# Minibinder edits against UPF0102 protein DD619_00175

The target was UPF0102 protein DD619_00175, from Alphaproteobacteria.

Target sequence: MNNYHSGKWAEFLARMYLRLHGYRIIAKNITVGRGTTAGEIDIIACRHKCLVFAEVKKRRTLDEAAYAITRKQQLRLIKGAEVFAGSHPEYKNYDLRFDAILVRLPFTVKHLPNAWTA

Starting binder: NEDEDKESQKKEVEAQIKLLRKIANSGDEKKKKIAFAMLKIMILMAFEYFEENEDKYSEEKKEKMEELEKEFSKEDITLKELIDIYADAFKIIQ

Here is the predicted structure of the unmutated complex.
């Protein structure tokens, strides 16, 4: 299996993992925001009045810093999440959360809630 | 370092197996179907990883992996059997 296929399966595993933990998957692989603040979000999910914007990272080591997204990307994702929530009134009273999901193929999925904040 | 990574992965796998076994013993049919789909994919990826690194493994481990592949391919495989295959594949690969 090449890197393209393993990345695709990592995202699938991440979505299934969230569903096992009671999340509803709202969207996958979407563009959020406009212009220079636009960003692609791997997963949008919700649970308990919390709207979660998750990034999937395929990891090879435990050094979670190596899997962190840059502050510039974090800010773009935060802004895009605000735009998404604003354009979907059904989520207007939801808390927004930014998660990382680390997939170490072929064996494990590790969910890191609140991986970054505004 | 490499030793901390292996120990952390072992703990992650053990925790994941505990969760999957809890689901398998529950009455939650929706979660069972999700777990089944996840395990099918994770086991197939483990088989591919082993094949790509086959020259690093003993003939004994190759034979054990072939046995797991036969078990995986049976028509009426259960969630509990998939969990056992997943656990055994990890032991072979590590």
């Amino acid at each position: 299996m090449n890197n393209y296929h393993s990345g695709k399966w990592a995202e699938f595993l991440a979505r299934m993992y969230l569903r096992l933990h009671g999340y509803r998957i709202i969207a996958k692989n979407i563009t959020v925001g406009r212009g220079t603040t636009a960003g692609e979000i791997d997963i949008i999910a919700c649970r308990h009045k919390c709207l979660v914007f998750a990034e999937v990272k395929k990891r090879r080591t435990l050094d979670e810093a190596a899997y962190a997204i840059t502050r510039k990307q974090q800010l773009r994702l935060i802004k895009g999440a605000e735009v998404f929530a604003g354009s979907h009134p059904e989520y207007k009273n939801y808390d927004l959360r930014f998660d990382a999901i680390l997939v170490r193929l072929p064996f494990t999925v590790k969910h890191l809630p609140n991986a970054w904040t505004a | 370092n490499e030793d901390e990574d292996k120990e952390s992965q072992k703990k992650e796998v053990e925790a994941q197996i505990k969760l999957l076994r809890k689901i398998a013993n529950s009455g939650d049919e929706k979660k069972k179907k999700i777990a089944f789909a996840m395990l099918k994919i994770m086991i197939l990826m483990a088989f591919e990883y082993f094949e790509e690194n086959e020259d690093k493994y003993s003939e004994e481990k190759k034979e054990k992996m072939e046995e797991l592949e036969k078990e995986f391919s049976k028509e009426d495989i259960t969630l509990k059997e998939l969990i056992d295959i997943y656990a055994d594949a990890f032991k072979i690969i590590q």

Every structure and binding outcome here came from prediction, with nothing measured in the laboratory.

## The target's strand and helical faces

The first mutant was Gln9Glu/Glu12Ile/Ala35Ser/Ala46Gly. In the binder's first helix, Gln9 lay against target Arg104, while Glu12 paired with target Arg59 and hydrogen-bonded to Thr108. In its second helix, Ala35 and Ala46 only grazed target Leu20 and Pro106, respectively. The mutant was predicted to bind better and became the incumbent. Glu9 formed a salt bridge with Arg104 and took over the Thr108 hydrogen bond, while Ile12 rested on the target's strand at Thr108 and Lys110. Ser35 and Gly46 stayed marginal. Moving the acid along the helix plausibly suited this strand, though no edit was tested alone.

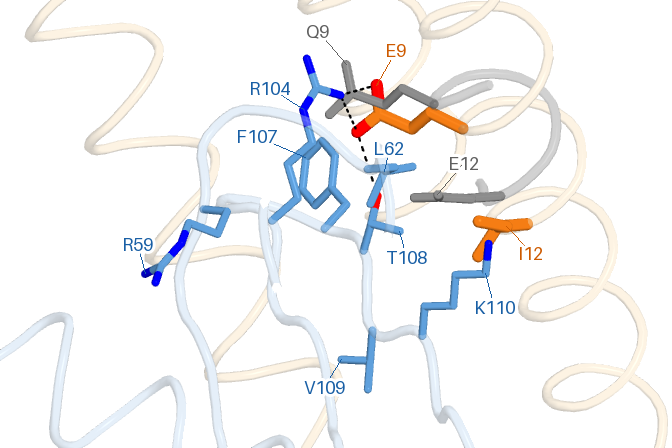
Glu12Ile and Gln9Glu near target Arg59, Arg104, Thr108 and Lys110, with old side chains gray, new ones orange and target residues blue. Throughout, dashed lines are the polar contacts of just the one model drawn; the description keeps to bonds found in a majority of the models.

Lys30Glu/Ile34Val altered the second helix, where Lys30 brushed target Arg19 and Ile34 sat against target Met16, Arg19 and Leu20. Predicted binding improved, and both edits were kept. Glu30 made a salt bridge with Arg19, and the smaller Val34 retained isoleucine's partners. Turning a like-charge encounter into an ion pair seemed the likelier contribution.

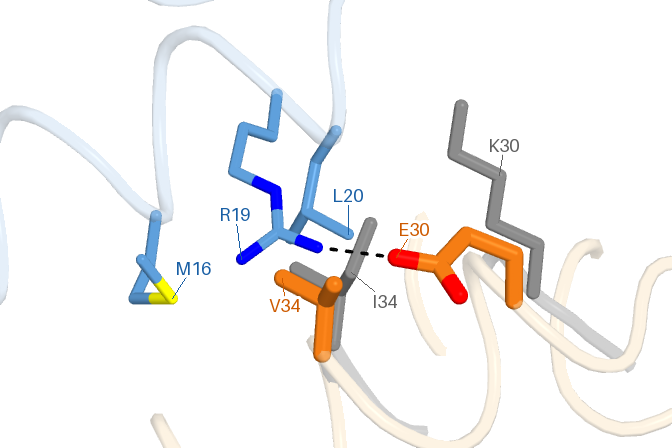
Ile34Val and Lys30Glu beside target Met16, Arg19 and Leu20.

## Around target Arg104 and Lys110

Glu9His/Val34Met replaced the binder's partner for target Arg104 and Thr108, along with the valine on target Met16, Arg19 and Leu20. This mutant was predicted to bind far worse and was dropped. It could not be placed reliably, leaving no contacts to interpret. Histidine lacks the negative charge that complemented Arg104, and methionine may have been too long for the valine's site.

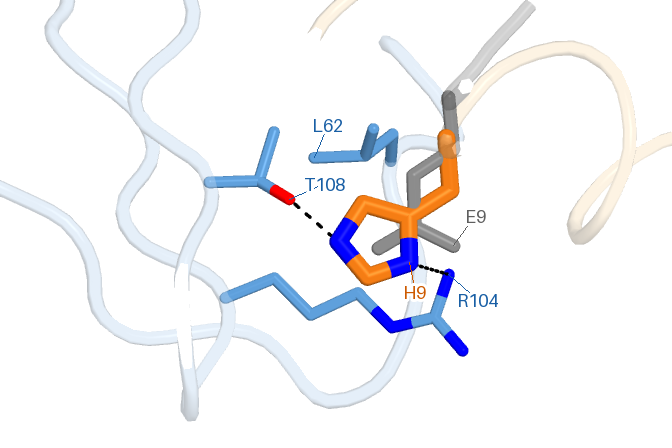
Glu9His with target Leu62, Arg104 and Thr108.

Glu9Tyr/Ile12Thr changed the same glutamate and the isoleucine lying across target Thr108 and Lys110. The prediction was for much worse binding, so the incumbent stood. Tyr9 touched target Arg104, Pro106 and Thr108 and hydrogen-bonded to the backbone of Phe107, but the salt bridge was gone. Thr12 reached only Thr108. The new contacts apparently could not replace the charge pairing and nonpolar cover.

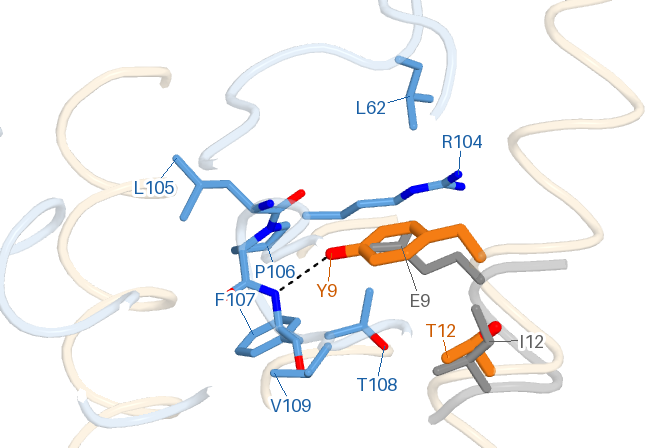
Glu9Tyr and Ile12Thr among target Arg104, Pro106, Phe107 and Thr108.

In Ser8Glu/Phe50Leu, neither original residue, on the binder's first and second helices respectively, had a persistent contact in the incumbent. The mutant was predicted to bind better and took its place. Glu8 reached target Leu62 and formed a salt bridge with Lys110, while Leu50 made no lasting contact. The added ion pair offered the simplest explanation, although Leu50 could have acted through the binder's own fold.

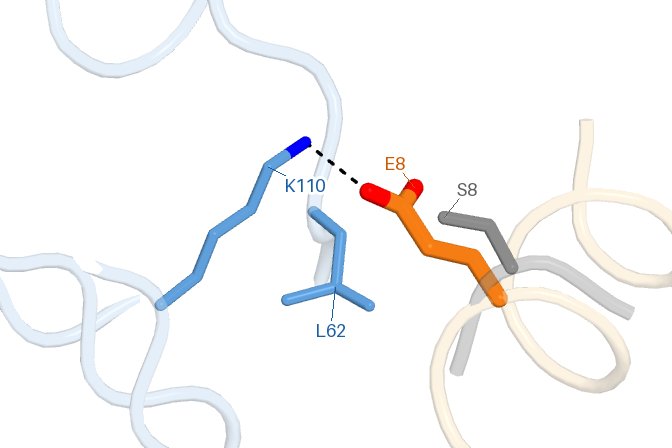
Ser8Glu next to target Leu62 and Lys110.

Glu9Gln/Ala37Gly/Phe90Tyr/Ile93Lys spanned three binder helices. Glu9 paired with target Arg104, Ala37 skimmed target Phe12, and in the fourth helix Phe90 and Ile93 met target Phe107, with Ile93 also touching Pro106. Binding was predicted to be far worse, and the edits were discarded. Gln9 kept the Thr108 hydrogen bond without the salt bridge, and Lys93 brought a positive charge close to Arg104. Gly37 and Tyr90 kept their predecessors' partners. Poorer electrostatics around Arg104 probably contributed, even though binder Asp5 now paired with it.

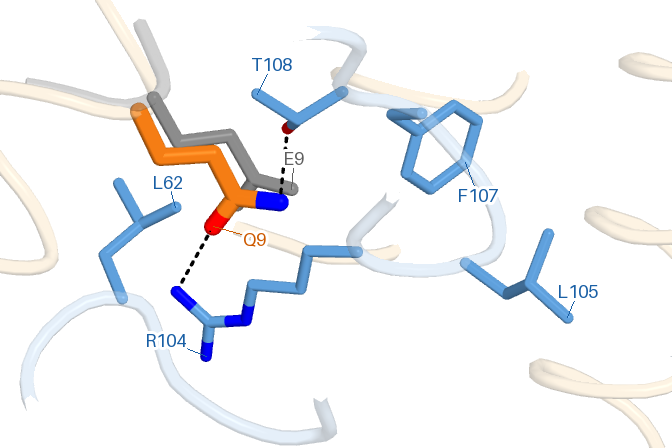
Glu9Gln near target Arg104, Phe107 and Thr108.

## The hydrophobic patch and adjoining strand

Met38Lys/Ile41His edited the middle of the binder's second helix, where Met38 contacted target Met16 and Tyr17, and Ile41 contacted target Phe12 and Leu13. The mutant was predicted to bind much worse than the incumbent, which remained. No dependable bound arrangement emerged. Burying charged or polar groups against this greasy helix would probably have cost them their water with little in return.

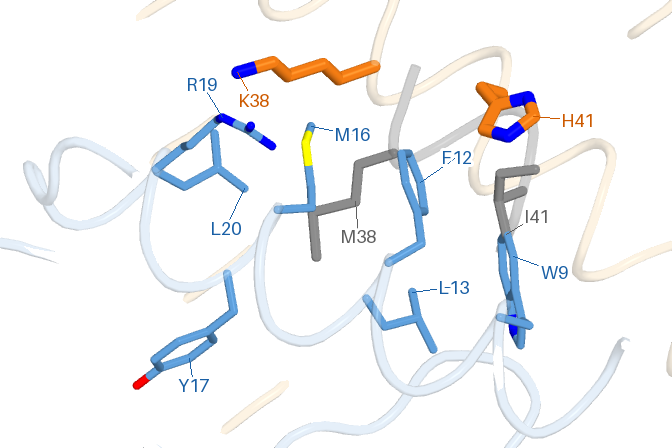
Met38Lys and Ile41His facing target Phe12, Leu13, Met16 and Tyr17.

Ile12Pro/Met42Ile replaced the binder residue on target Thr108 and Lys110 and the one bridging target Leu13 and Phe107. Predicted binding fell sharply, and neither edit survived. Ile42 kept both partners, but Pro12 touched only Thr108. Binder Glu9 also lost Thr108, and Glu8 lost target Leu62. Proline lacks the backbone NH that a helix needs, so it may have disturbed this whole stretch.

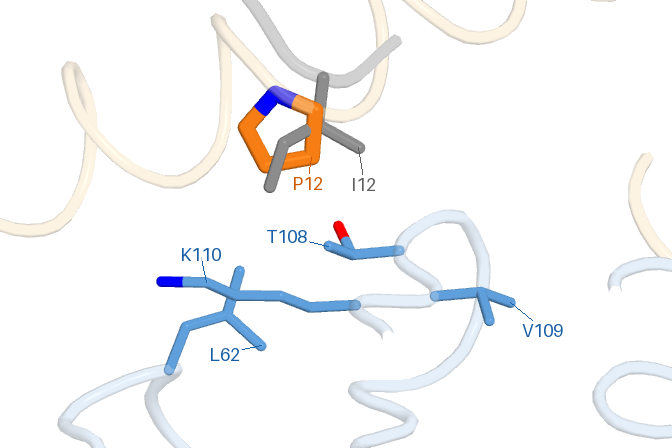
Ile12Pro against target Thr108, Val109 and Lys110.

Glu30Ser/Met38Val shortened the binder's partner for target Arg19 and the methionine on target Met16 and Tyr17. This pair too was predicted to bind far worse and was set aside. Ser30 had no stable contact, Val38 reached Met16 alone, and binder Lys31 lost its hydrogen bond to the backbone of target Leu20. Losing the salt bridge, the reach to Tyr17, or both could have been responsible.

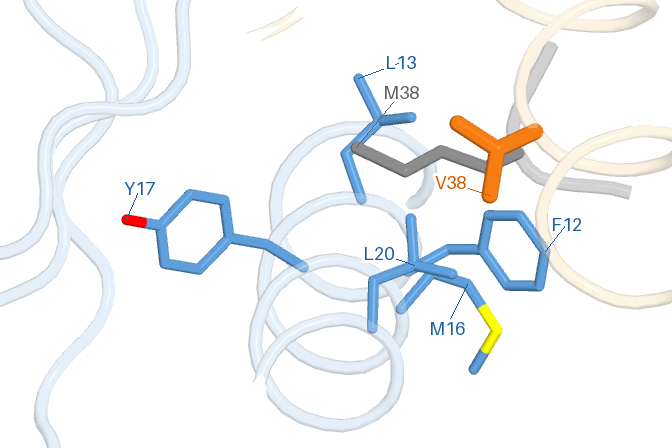
Met38Val opposite target Leu13, Met16 and Tyr17.

## The Thr61 loop and the binder's second helix

Asp5Glu/Ile41Val made two conservative edits. Near the binder's N terminus, Asp5 hydrogen-bonded to target Thr61, while Ile41 lay on target Phe12 and Leu13. The mutant was predicted to bind better, making it the new incumbent. Glu5 kept the hydrogen bond, added another to the backbone of target Leu62, and nestled against both loop residues. Val41 retained its partners, and binder Tyr49 gained target Leu105. Glutamate's extra methylene seemed to give a better reach to the loop, though Val41 may also have helped.

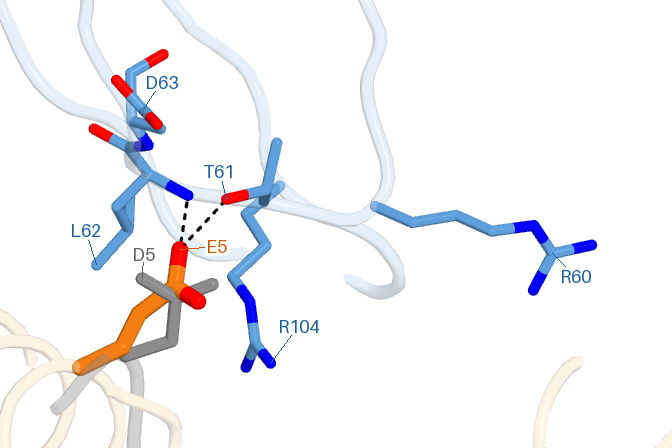
Asp5Glu at the target loop containing Thr61, Leu62 and Asp63.

Val34Thr/Ala37Ile changed the binder's valine on target Met16, Arg19 and Leu20 and the alanine at the fringe of target Phe12. It was predicted to bind worse and was not adopted. Thr34 kept its neighbours and added a hydrogen bond to Arg19, and Ile37 settled against Phe12. However, binder Lys31 lost its bond to the Leu20 backbone, and Glu5 packed less against target Leu62. A hydroxyl may have been unwelcome in a largely nonpolar site, but the local contacts alone did not explain the decline.

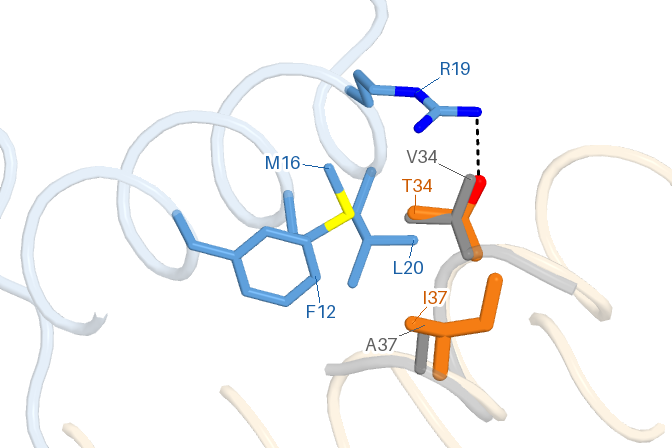
Val34Thr and Ala37Ile alongside target Phe12, Met16, Arg19 and Leu20.

Glu9Pro/Gly46Leu exchanged the acid on target Arg104 and Thr108 and a glycine just within reach of target Pro106 and Phe107. Much worse binding was predicted, leaving the incumbent unchanged. Leu46 contacted Pro106, but Pro9 hardly met Arg104, and binder Glu5 lost its hydrogen bonds to the Thr61 loop. Proline removed the charge and probably distorted the first helix as well.

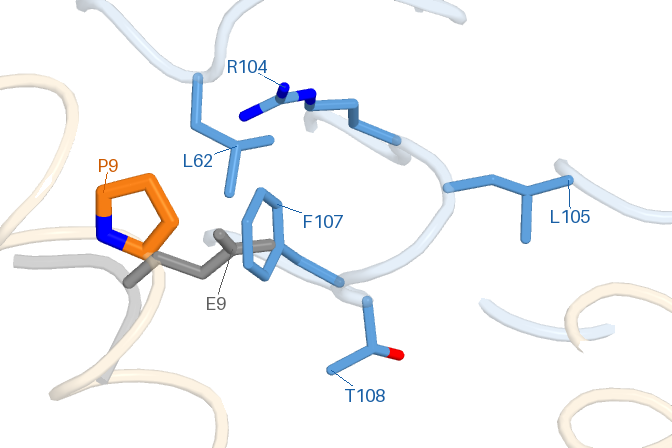
Glu9Pro beside target Leu62, Arg104 and Thr108.

Met38Ile/Met42Arg replaced the binder methionine on target Met16 and Tyr17 and the one between target Leu13 and Phe107. The mutant was predicted to bind far worse and was rejected. Its position on the target was too uncertain to assign contacts. Arginine likely put a charge into a hydrophobic seam, and branched isoleucine may have fitted less well than flexible methionine.

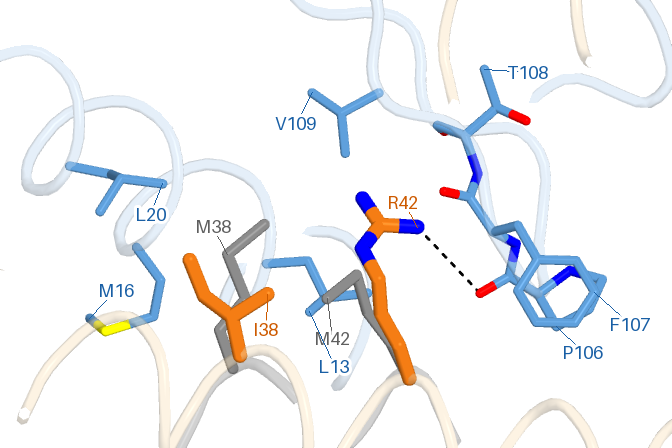
Met38Ile and Met42Arg near target Leu13, Met16, Pro106 and Phe107.

## The Lys110 and Leu20 flanks

Glu8Leu/Met38Leu substituted the binder glutamate that touched target Leu62 and paired with Lys110, together with the methionine on target Met16 and Tyr17. Predicted binding was far worse, so the incumbent held. Leu8 kept Leu62 but could form no salt bridge. Leu38 contacted target Leu13 and Met16 and, like valine earlier, missed Tyr17. This suggested that hydrophobicity alone was insufficient at position 38, although the lost charge confounded the comparison.

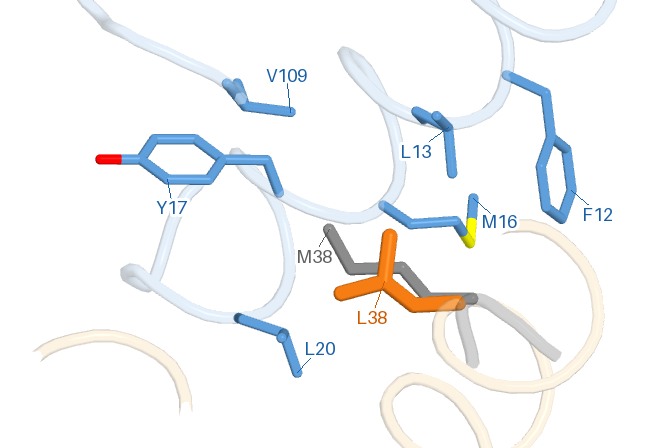
Met38Leu among target Leu13, Met16 and Tyr17.

Glu8Tyr/Val34Phe put aromatic rings in place of the binder's Lys110 partner and its valine on target Met16, Arg19 and Leu20. The result was a large drop in predicted binding, and neither was retained. Tyr8 touched target Leu62 and hydrogen-bonded to Lys110, without an ion pair. Phe34 lost Leu20, and the bridge from binder Glu30 to Arg19 disappeared, suggesting that the ring crowded this site.

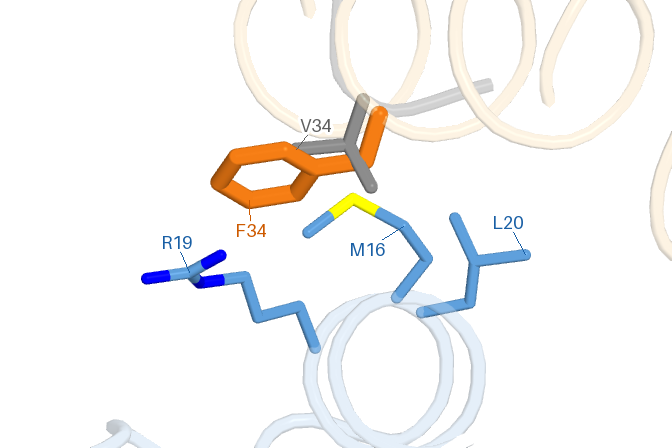
Val34Phe with target Met16, Arg19 and Leu20.

Glu8Tyr/Leu19Tyr combined the same replacement of the Lys110 partner with an edit to binder Leu19, a first-helix residue resting on target His21. It was predicted to bind far worse, and the incumbent stayed. Tyr19 kept His21 and added packing and a backbone hydrogen bond with target Leu20. Tyr8 again offered Lys110 a neutral hydrogen bond, and binder Glu5 packed less against target Leu62. The missing salt bridge, shared with the previous two mutants, was the most consistent explanation.

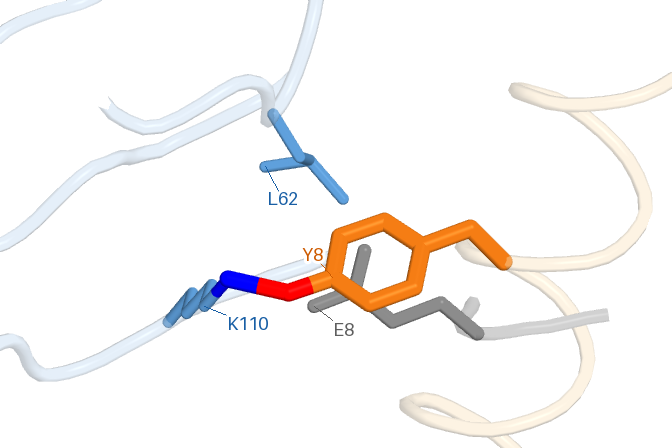
Glu8Tyr beside target Leu62 and Lys110.

## The assembled interface

The best design overall was the Asp5Glu/Ile41Val mutant, which also carried Gln9Glu/Glu12Ile/Ala35Ser/Ala46Gly, Lys30Glu/Ile34Val and Ser8Glu/Phe50Leu. It was predicted to bind far better than the starting binder, with a confidently modelled interface.

Final binder: NEDEEKEEEKKIVEAQIKLLRKIANSGDEEKKKVSFAMLKVMILMGFEYLEENEDKYSEEKKEKMEELEKEFSKEDITLKELIDIYADAFKIIQ

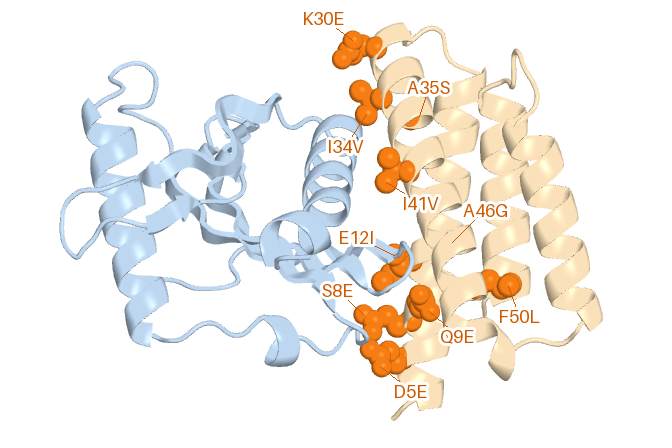
The whole final complex, with the target pale blue, the binder pale orange and side chains that differ from the start as orange spheres.

Because edits always came in groups, individual preferences remained inferences. The predictions favored acids around a hydrophobic centre: binder Glu8 for target Lys110, Glu9 for Arg104 and Thr108, and Glu30 for Arg19, with Glu5 reaching the Thr61 loop.

In the centre, they favored compact valines at binder positions 34 and 41 against the target's helix, a long, unbranched Met38 reaching target Met16 and Tyr17, and a nonpolar Met42 between Leu13 and Phe107. Binder Ile12 covered the target's strand. Binder Met45, Tyr49, Tyr86, Phe90 and Ile93 supplied hydrophobic packing around target Pro106 and Phe107, though this group was little tested.

The predictions argued against removing the salt-bridging acids, even for extra neutral contacts. They also disfavored proline in the binder's first helix, bulky or polar residues at position 34, charged or polar groups on the hydrophobic patch, and positive charge near target Arg104.